Q: What are the target and the starting design?

A: The target is a MerR HTH family regulatory protein from Bacteroidota, possibly just one domain of it: METEQWITVVECSRHYQIEVSFLEELGEYGLIEVVVQEEVRGLEIGQLARLEKLIRLHDDLNINIEGLDAVMHLIQKLEDVQNELSHLKNRLRLYEH

The binder is a nanobody of 122 residues: QVQLQESGGGLVQAGGSLRLSCAVSGSISVIISMDWYRQAPGKQRELVASLFVGGFTRYADSVKGRFTITRDNAKNTVYLQMNSLKPEDTAVYYCHAWVQLDSSGSPLEDYWGQGTQVTVSS

Structure prediction before any mutation:
């Protein structure tokens, strides 16, 4: 079993200068996954990029937690469409004279 | 053992540019963020810029729009591009990193470089 890298909620709160309550709310809304190991709550390191986007949206654009879910979904859809477009453009270039 | 090695400091005229580099080496599980601090004579060390593992950046108000922090993940190296330099930017610049040495929720530990002098003349 491979050990997953993770950071505690307390360390994450200190490092990003955000309230623990905000992290807990994000977990409750399913925007991030908060896990419990040995009675300590934390996040896998792989979730930090997602957390950073949520922090930016919340702090910089004043988007409440309910809005964050909708924005993150739309961002993912946009990225999927952009990736598909790039892929199709590359295929077209292979057949161009 | 984690080591940070800065380079790129020096003397530059006001309005000029410099690019600082900081290479991180040693046994590290993950780098959570890399930062630049500076300390001018007679002042406390202050945060200049941070780059978090997920790509998020933060800057001191005094350098926003003039300084840009970036990284090369393949080399574990962070850069600070300093444009439109002013005499008040004169300081020793320190590279700093928050790292996790072990997996599984280890506390973050911090490491400092030895500093590189940046001097901006009129």
């Amino acid at each position: 079993m491979e050990t997953e890298q993770w950071i505690t909620v307390v360390e994450c709160s200190r490092h990003y200068q955000i309230e623990v309550s905000f992290l807990e709310e994000l977990g409750e809304y399913g925007l991030i996954e908060v896990v419990v190991q040995e009675e300590v709550r934390g996040l896998e390191i792989g979730q930090l990029a997602r957390l950073e986007k949520l922090i930016r949206l919340h702090d910089d654009l004043n988007i409440n937690i309910e809005g964050l879910d909708a924005v993150m979904h739309l961002i993912q859809k946009l990225e999927d469409v952009q990736n598909e477009l790039s892929h199709l453009k590359n295929r077209l270039r292979l057949y161009e004279h | 053992q984690v080591q940070l090695q800065e380079s790129g400091g020096g003397l530059v005229q006001a309005g000029g540019s410099l690019r600082l580099s900081c290479a991180v080496s040693g046994s590290i599980s993950v780098i959570i963020s890399m930062d630049w601090y500076r300390q001018a004579p007679g002042k406390q060390r202050e945060l200049v810029a941070s780059l978090f593992v997920g790509g998020f950046t933060r800057y001191a108000d005094s350098v926003k729009g003039r300084f840009t922090i970036t990284r090369d993940n393949a080399k574990n190296t962070v850069y600070l591009q300093m444009n439109s330099l002013k005499p008040e930017d004169t300081a020793v610049y320190y590279c700093h990193a928050w790292v996790q040495l072990d997996s599984s929720g280890s506390p973050l530990e911090d490491y400092w470089g030895q500093g590189t002098q940046v001097t901006v003349s009129s």

Numbering runs sequentially along each chain, with no antibody scheme. All structures here are computed, and every verdict on binding is a prediction from a modeled interface score.

Q: How does the nanobody sit?

A: All three CDR loops take part. In CDR1, S29 hydrogen-bonds to target Q5, while I32 and S33 meet target H15 on a helix. In CDR2, F52 lies against target H15 and Y16, V53 touches target L48, and R58 bonds to the backbone of target Y16. The backbone of binder G54, G55 and F56 hydrogen-bonds to target E52 on another helix. In CDR3, Q100 and G105 bond to the backbone of target W6 on a strand, W98 rests on target R14 and H15, and L108 covers target I7 and H15.

Q: What does W to F at position 98, in CDR3, do?

A: The candidate ranks about the same, so the starting design stays. The smaller ring keeps target H15 but loses target R14. Elsewhere, binder G105 loses its backbone bond with target W6, and binder R58 gains a salt bridge with target D59. These changes may offset each other.

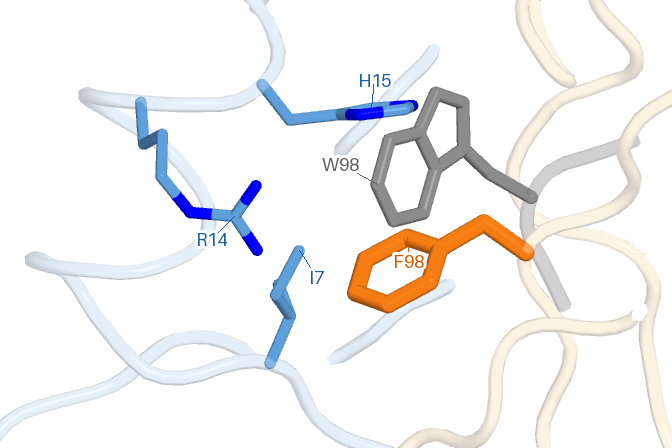
W to F at binder position 98 near target I7, R14 and H15, with the old side chain gray, the new one orange and target residues blue. Throughout, dashed lines are the polar contacts of just the one model drawn; the discussion ignores those that don't recur across predictions.

Q: And F to S at position 56, in CDR2?

A: Predicted affinity is higher, and this becomes the best design so far. Phenylalanine lies against target E52 and R56. Serine gives up the arginine contact, keeps the backbone bond to E52 and adds a side-chain hydrogen bond to it. A hydroxyl plausibly suits that carboxylate better than a nonpolar ring does. Binder F52 also gains contact with target E52, while binder R58 loses its bond to target Y16.

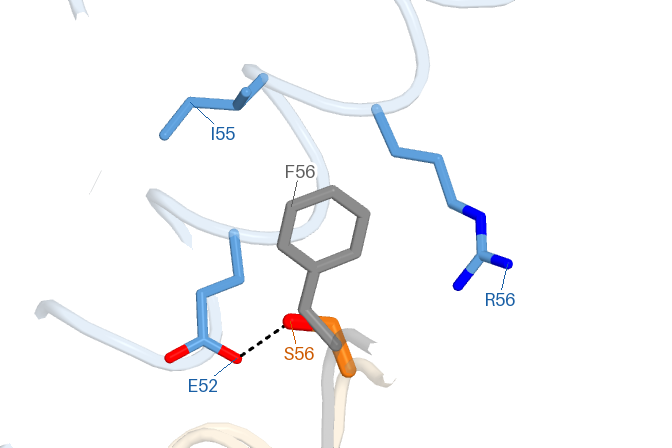
F to S at binder position 56, with target E52, I55 and R56.

Q: With S56 carried forward, what about V to E at position 30, in CDR1?

A: It ranks worse. In the best design so far, valine rests against target I45, whereas glutamate only grazes target I45 and Q5. A charged group is probably a poor replacement beside a hydrophobic side chain, and a new contact between binder L108 and target E11 does not make up for it.

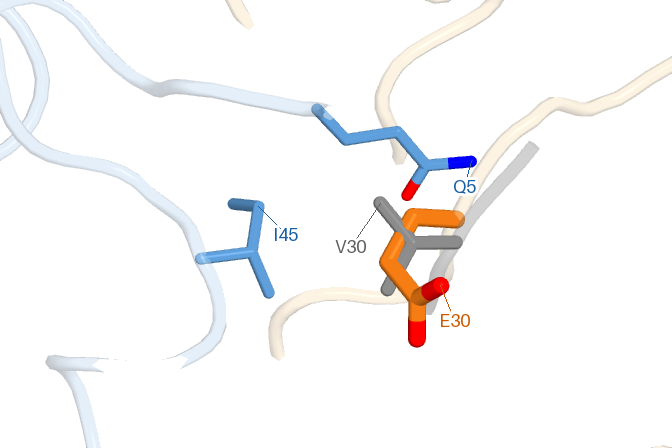
V to E at binder position 30, with target Q5 and I45.

Q: How does W to F at position 98 fare now that S56 is present?

A: This time the candidate is inferior by the score. Either ring sits against target H15, and binder R58 and L108 even gain contacts with target Y16 and E11, respectively. The contacts do not explain the drop, but a substitution that is neutral in one design can evidently be costly in a close relative.

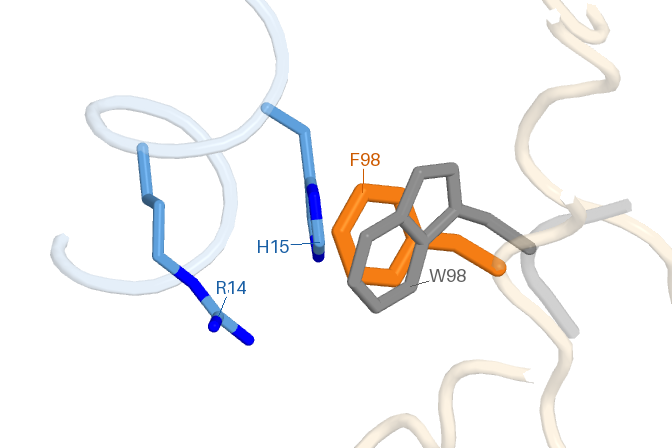
W to F at binder position 98, with target R14 and H15.

Q: What happens with L to K at position 108, in CDR3?

A: Predicted affinity is lower. Leucine covers target I7 and H15. Lysine keeps I7, bonds to the backbone of target W6 and forms a salt bridge with target E11, but leaves H15. Binder I32 and W98 gain some packing, while binder S33 and Q100 lose their hydrogen bonds to the target. The new charge pair seems not to repay the lost nonpolar cover and the disturbance nearby.

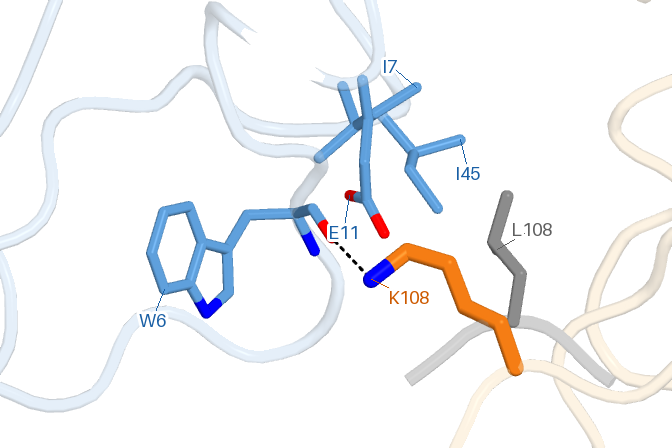
L to K at binder position 108, with the old binder laid onto the new pose and target W6, I7, E11 and I45 drawn.

Q: What about G to P at position 55, in CDR2?

A: The candidate ranks far worse. Glycine hydrogen-bonds to target E52 through its backbone, and with proline the complex has no reliable predicted arrangement. Proline lacks a backbone NH and restricts the loop's shape, either of which could undo the grip on that glutamate.

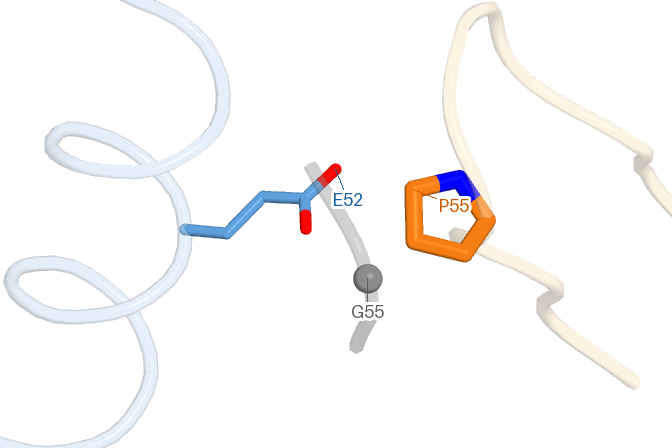
G to P at binder position 55, with target E52.

Q: And S to P at position 104, in CDR3?

A: By the score it is about level, so the serine stays. Serine only brushes target W6, while proline settles against target E4, Q5 and W6. The loop appears to tolerate the ring here, but the added contact brings no predicted gain.

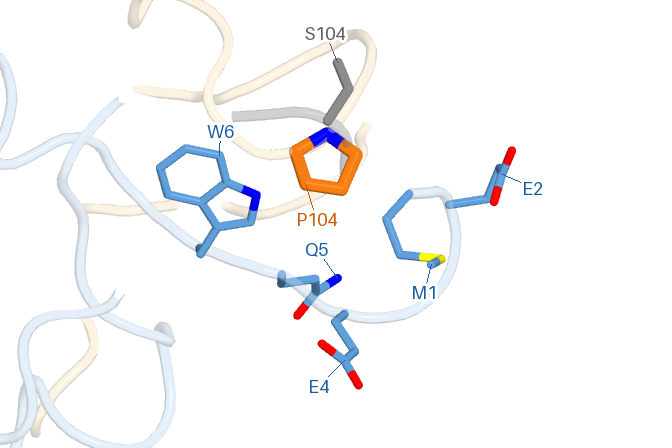
S to P at binder position 104, with target M1, E2, E4, Q5 and W6.

Q: What does G to V at position 55 do?

A: Predicted affinity is far lower. As with proline, no dependable pose emerges to compare with glycine's bond to target E52. Valine does have a backbone NH, so a missing donor cannot explain both results. More likely the turn needs glycine's unusual backbone angles, or has no room for a side chain.

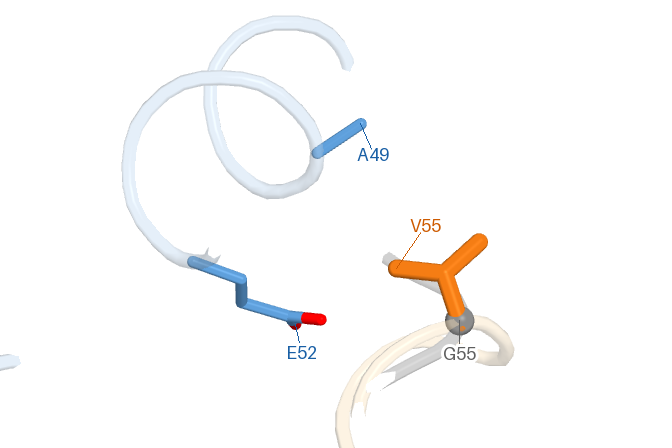
G to V at binder position 55, laid onto the earlier design's pose, with target A49 and E52.

Q: How does S to H at position 29, in CDR1, fare?

A: It is far inferior by the score. Serine hydrogen-bonds to target Q5 through both backbone and side chain, while the histidine candidate cannot be placed on the target with confidence. The ring may be too bulky for this spot, though no contacts are available to confirm that.

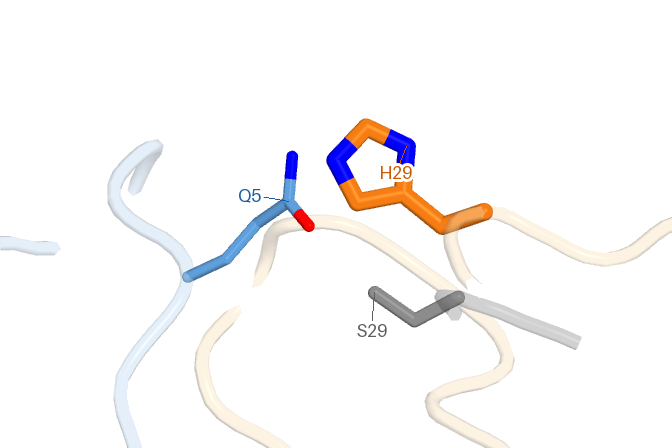
S to H at binder position 29, with target Q5.

Q: And G to D at position 105, in CDR3?

A: This ranks far worse. In the best design so far, the glycine only skims target W6 and T8, yet aspartate leaves the binding mode uncertain. A charged side chain might crowd the target strand or alter the loop's turn. Light contact does not mean a position is free to change.

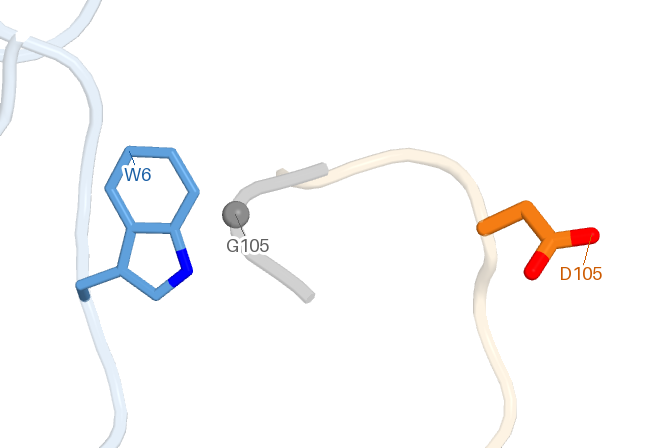
G to D at binder position 105, laid onto the earlier design's pose, with target W6.

Q: What about Q to V at position 100, also in CDR3?

A: Predicted affinity is lower. Glutamine hydrogen-bonds to the backbone of target W6. Valine instead makes a backbone bond to target Q5 and touches target Q5 and I45. Binder I32 and R58 gain contacts, but binder F52 leaves target E52 and binder L108 leaves target H15. Glutamine's polar reach to the strand may help hold the interface in register.

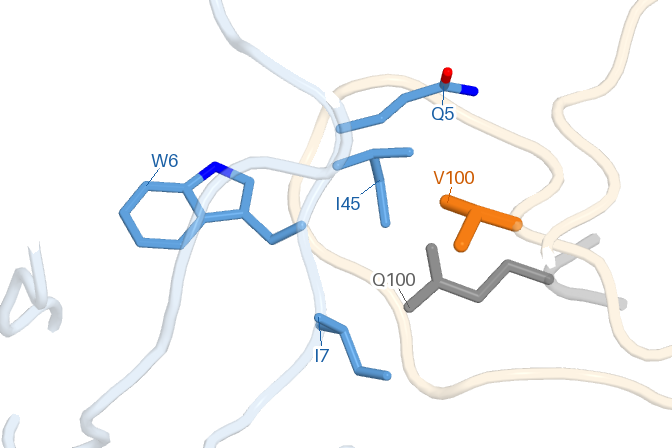
Q to V at binder position 100, with target Q5, W6, I7 and I45.

Q: What does W to Y at position 98 do?

A: The candidate ranks worse. Tyrosine lies against target H15 just as tryptophan does, so the contacts offer no explanation. With S56 present, both smaller aromatics fall short, which suggests that tryptophan's broader surface is useful in this design.

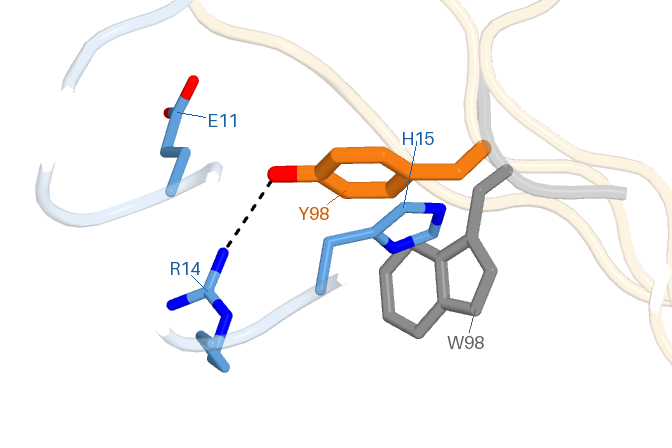
W to Y at binder position 98, with target E11, R14 and H15.

Q: And S to G at position 29?

A: Predicted affinity is essentially unchanged, and serine is kept. Glycine loses the bonds to target Q5 and makes no consistent contact, while binder R58 regains its bond to the backbone of target Y16. Serine's bonds may contribute little overall.

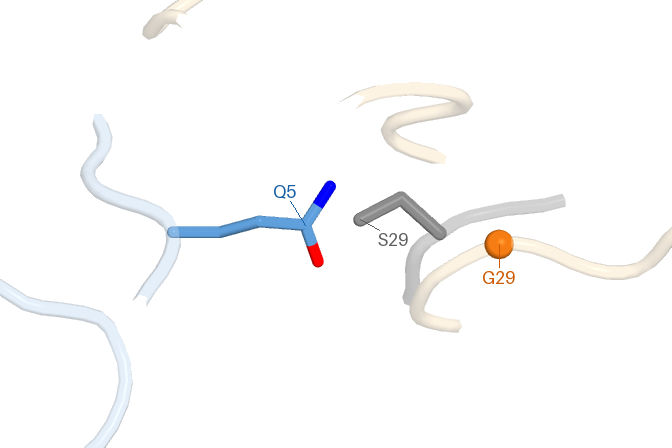
S to G at binder position 29, with target Q5.

Q: What happens with R to F at position 58, in CDR2?

A: The candidate is far inferior by the score. In the best design so far, arginine makes only glancing contact with target I55, and the phenylalanine version has no trustworthy pose. That faint contact does not explain the loss. Arginine reaches target Y16 or D59 in related models, so its flexible, charged side chain may matter more than one structure shows.

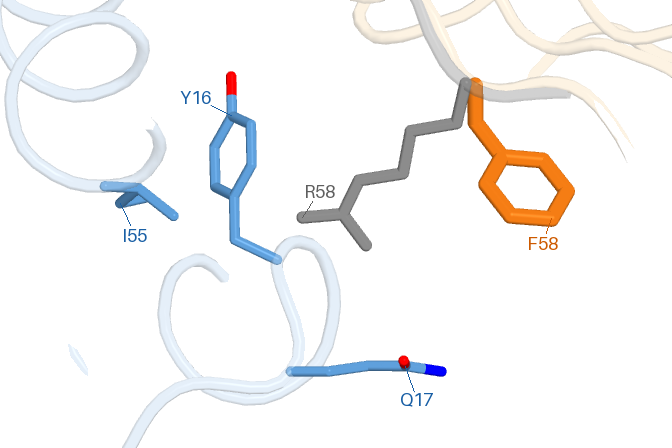
R to F at binder position 58, laid onto the earlier design's pose, with target Y16, Q17 and I55.

Q: How does S to A at position 29 fare?

A: It ranks about the same and is not carried forward. Alanine only grazes target Q5, without serine's hydrogen bonds. Since glycine and alanine are tolerated and histidine is not, small size seems to matter more here than bonding.

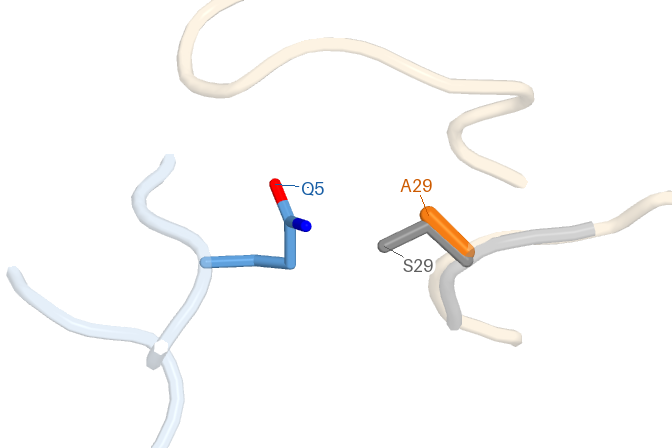
S to A at binder position 29, with target Q5.

Q: What about V to I at position 53, in CDR2?

A: The candidate is superior by the score and becomes the best design so far. Both residues rest on target L48, and isoleucine's extra carbon probably fills that hydrophobic contact more snugly. Hydrogen bonds also appear from binder R58 to the backbone of target Y16 and from binder Q100 to target Q5, so the benefit may be partly indirect.

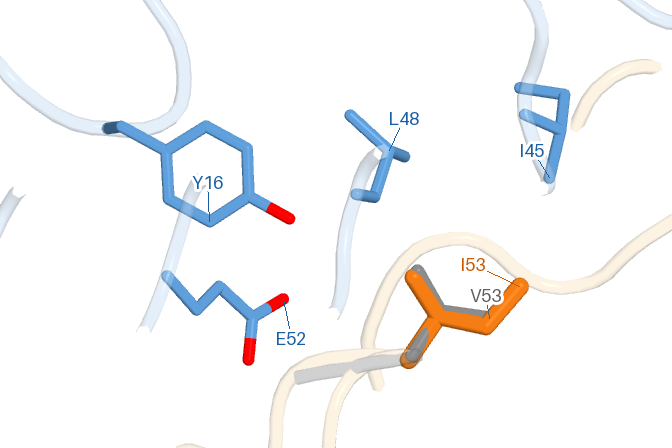
V to I at binder position 53, with target Y16, I45, L48 and E52.

Q: With S56 and I53 in place, what does I to F at position 32, in CDR1, do?

A: Predicted affinity is higher, making this the best design so far. Isoleucine touches only target H15, whereas phenylalanine spans target I7, H15, I45 and L48. The ring appears to fill a largely hydrophobic patch where the strand and helices meet. Binder S29 and S104 gain bonds to target Q5 and W6, respectively. Binder S33 and R58 lose their bonds to the target, and binder Q100 loses the one to target Q5, but the broader packing seems to outweigh this.

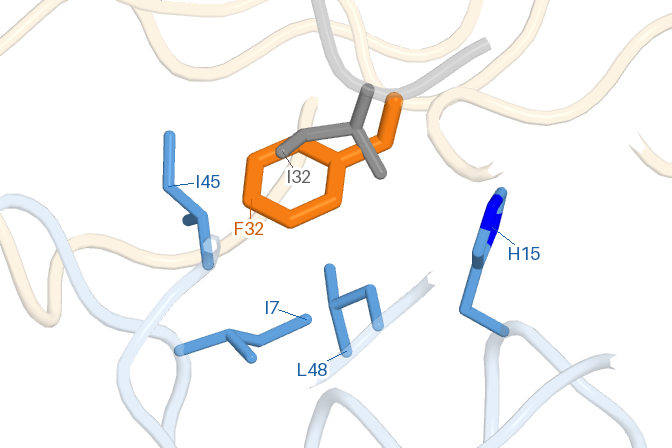
I to F at binder position 32, with target I7, H15, I45 and L48.

Q: And L to E at position 108?

A: It ranks far worse. Leucine covers target I7 and H15 and makes a backbone bond to target E11. Glutamate keeps I7 but loses H15 and that bond, and puts its negative charge close to E11. Binder F32 also leaves target H15, among other shifts. Repulsion probably adds to the penalty, but lysine also falls short here, so leucine's nonpolar fit seems important in itself.

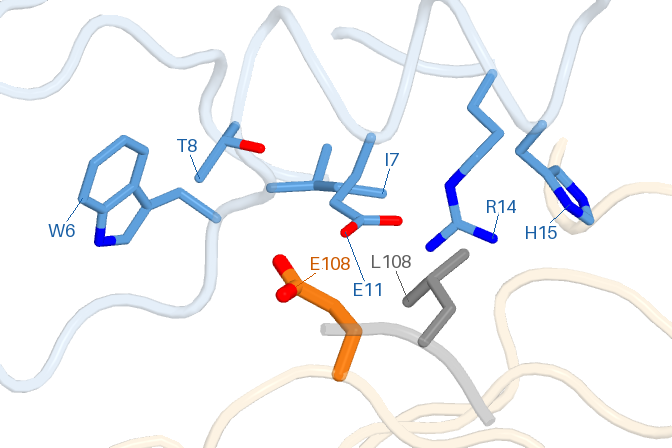
L to E at binder position 108, with target W6, I7, T8, E11, R14 and H15.

Q: Which design is best overall?

A: The one combining F to S at position 56, V to I at position 53 and I to F at position 32. It ranks far better than the start, and its interface is predicted with confidence.

Its sequence is: QVQLQESGGGLVQAGGSLRLSCAVSGSISVIFSMDWYRQAPGKQRELVASLFIGGSTRYADSVKGRFTITRDNAKNTVYLQMNSLKPEDTAVYYCHAWVQLDSSGSPLEDYWGQGTQVTVSS

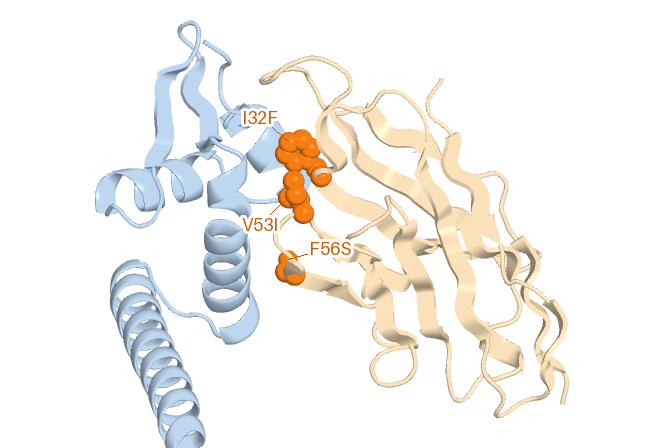
The whole final complex, with the target pale blue, the binder pale orange and the side chains that differ from the start as orange spheres.

Q: What does this target want from a binder?

A: The predictions favor hydrophobic cover over target I7, H15, Y16, I45 and L48. On the binder, that means an aromatic ring at 32 and isoleucine at 53, supported by F52, W98 and L108. Target E52 is best met with hydrogen-bond donors: the backbone of binder positions 54 to 56, with glycine at 55 and a small hydroxyl side chain at 56. Along the target strand, the predictions favor keeping binder Q100 and G105, which bond to the backbone of target W6. They also favor retaining binder R58 and a small residue at binder position 29.

They disfavor proline or valine at binder position 55, histidine at 29, phenylalanine at 58, valine at 100 and, once S56 is present, smaller rings at 98. They also disfavor acidic residues at binder positions 30 and 105, and either charge at 108, even one that forms a salt bridge with target E11.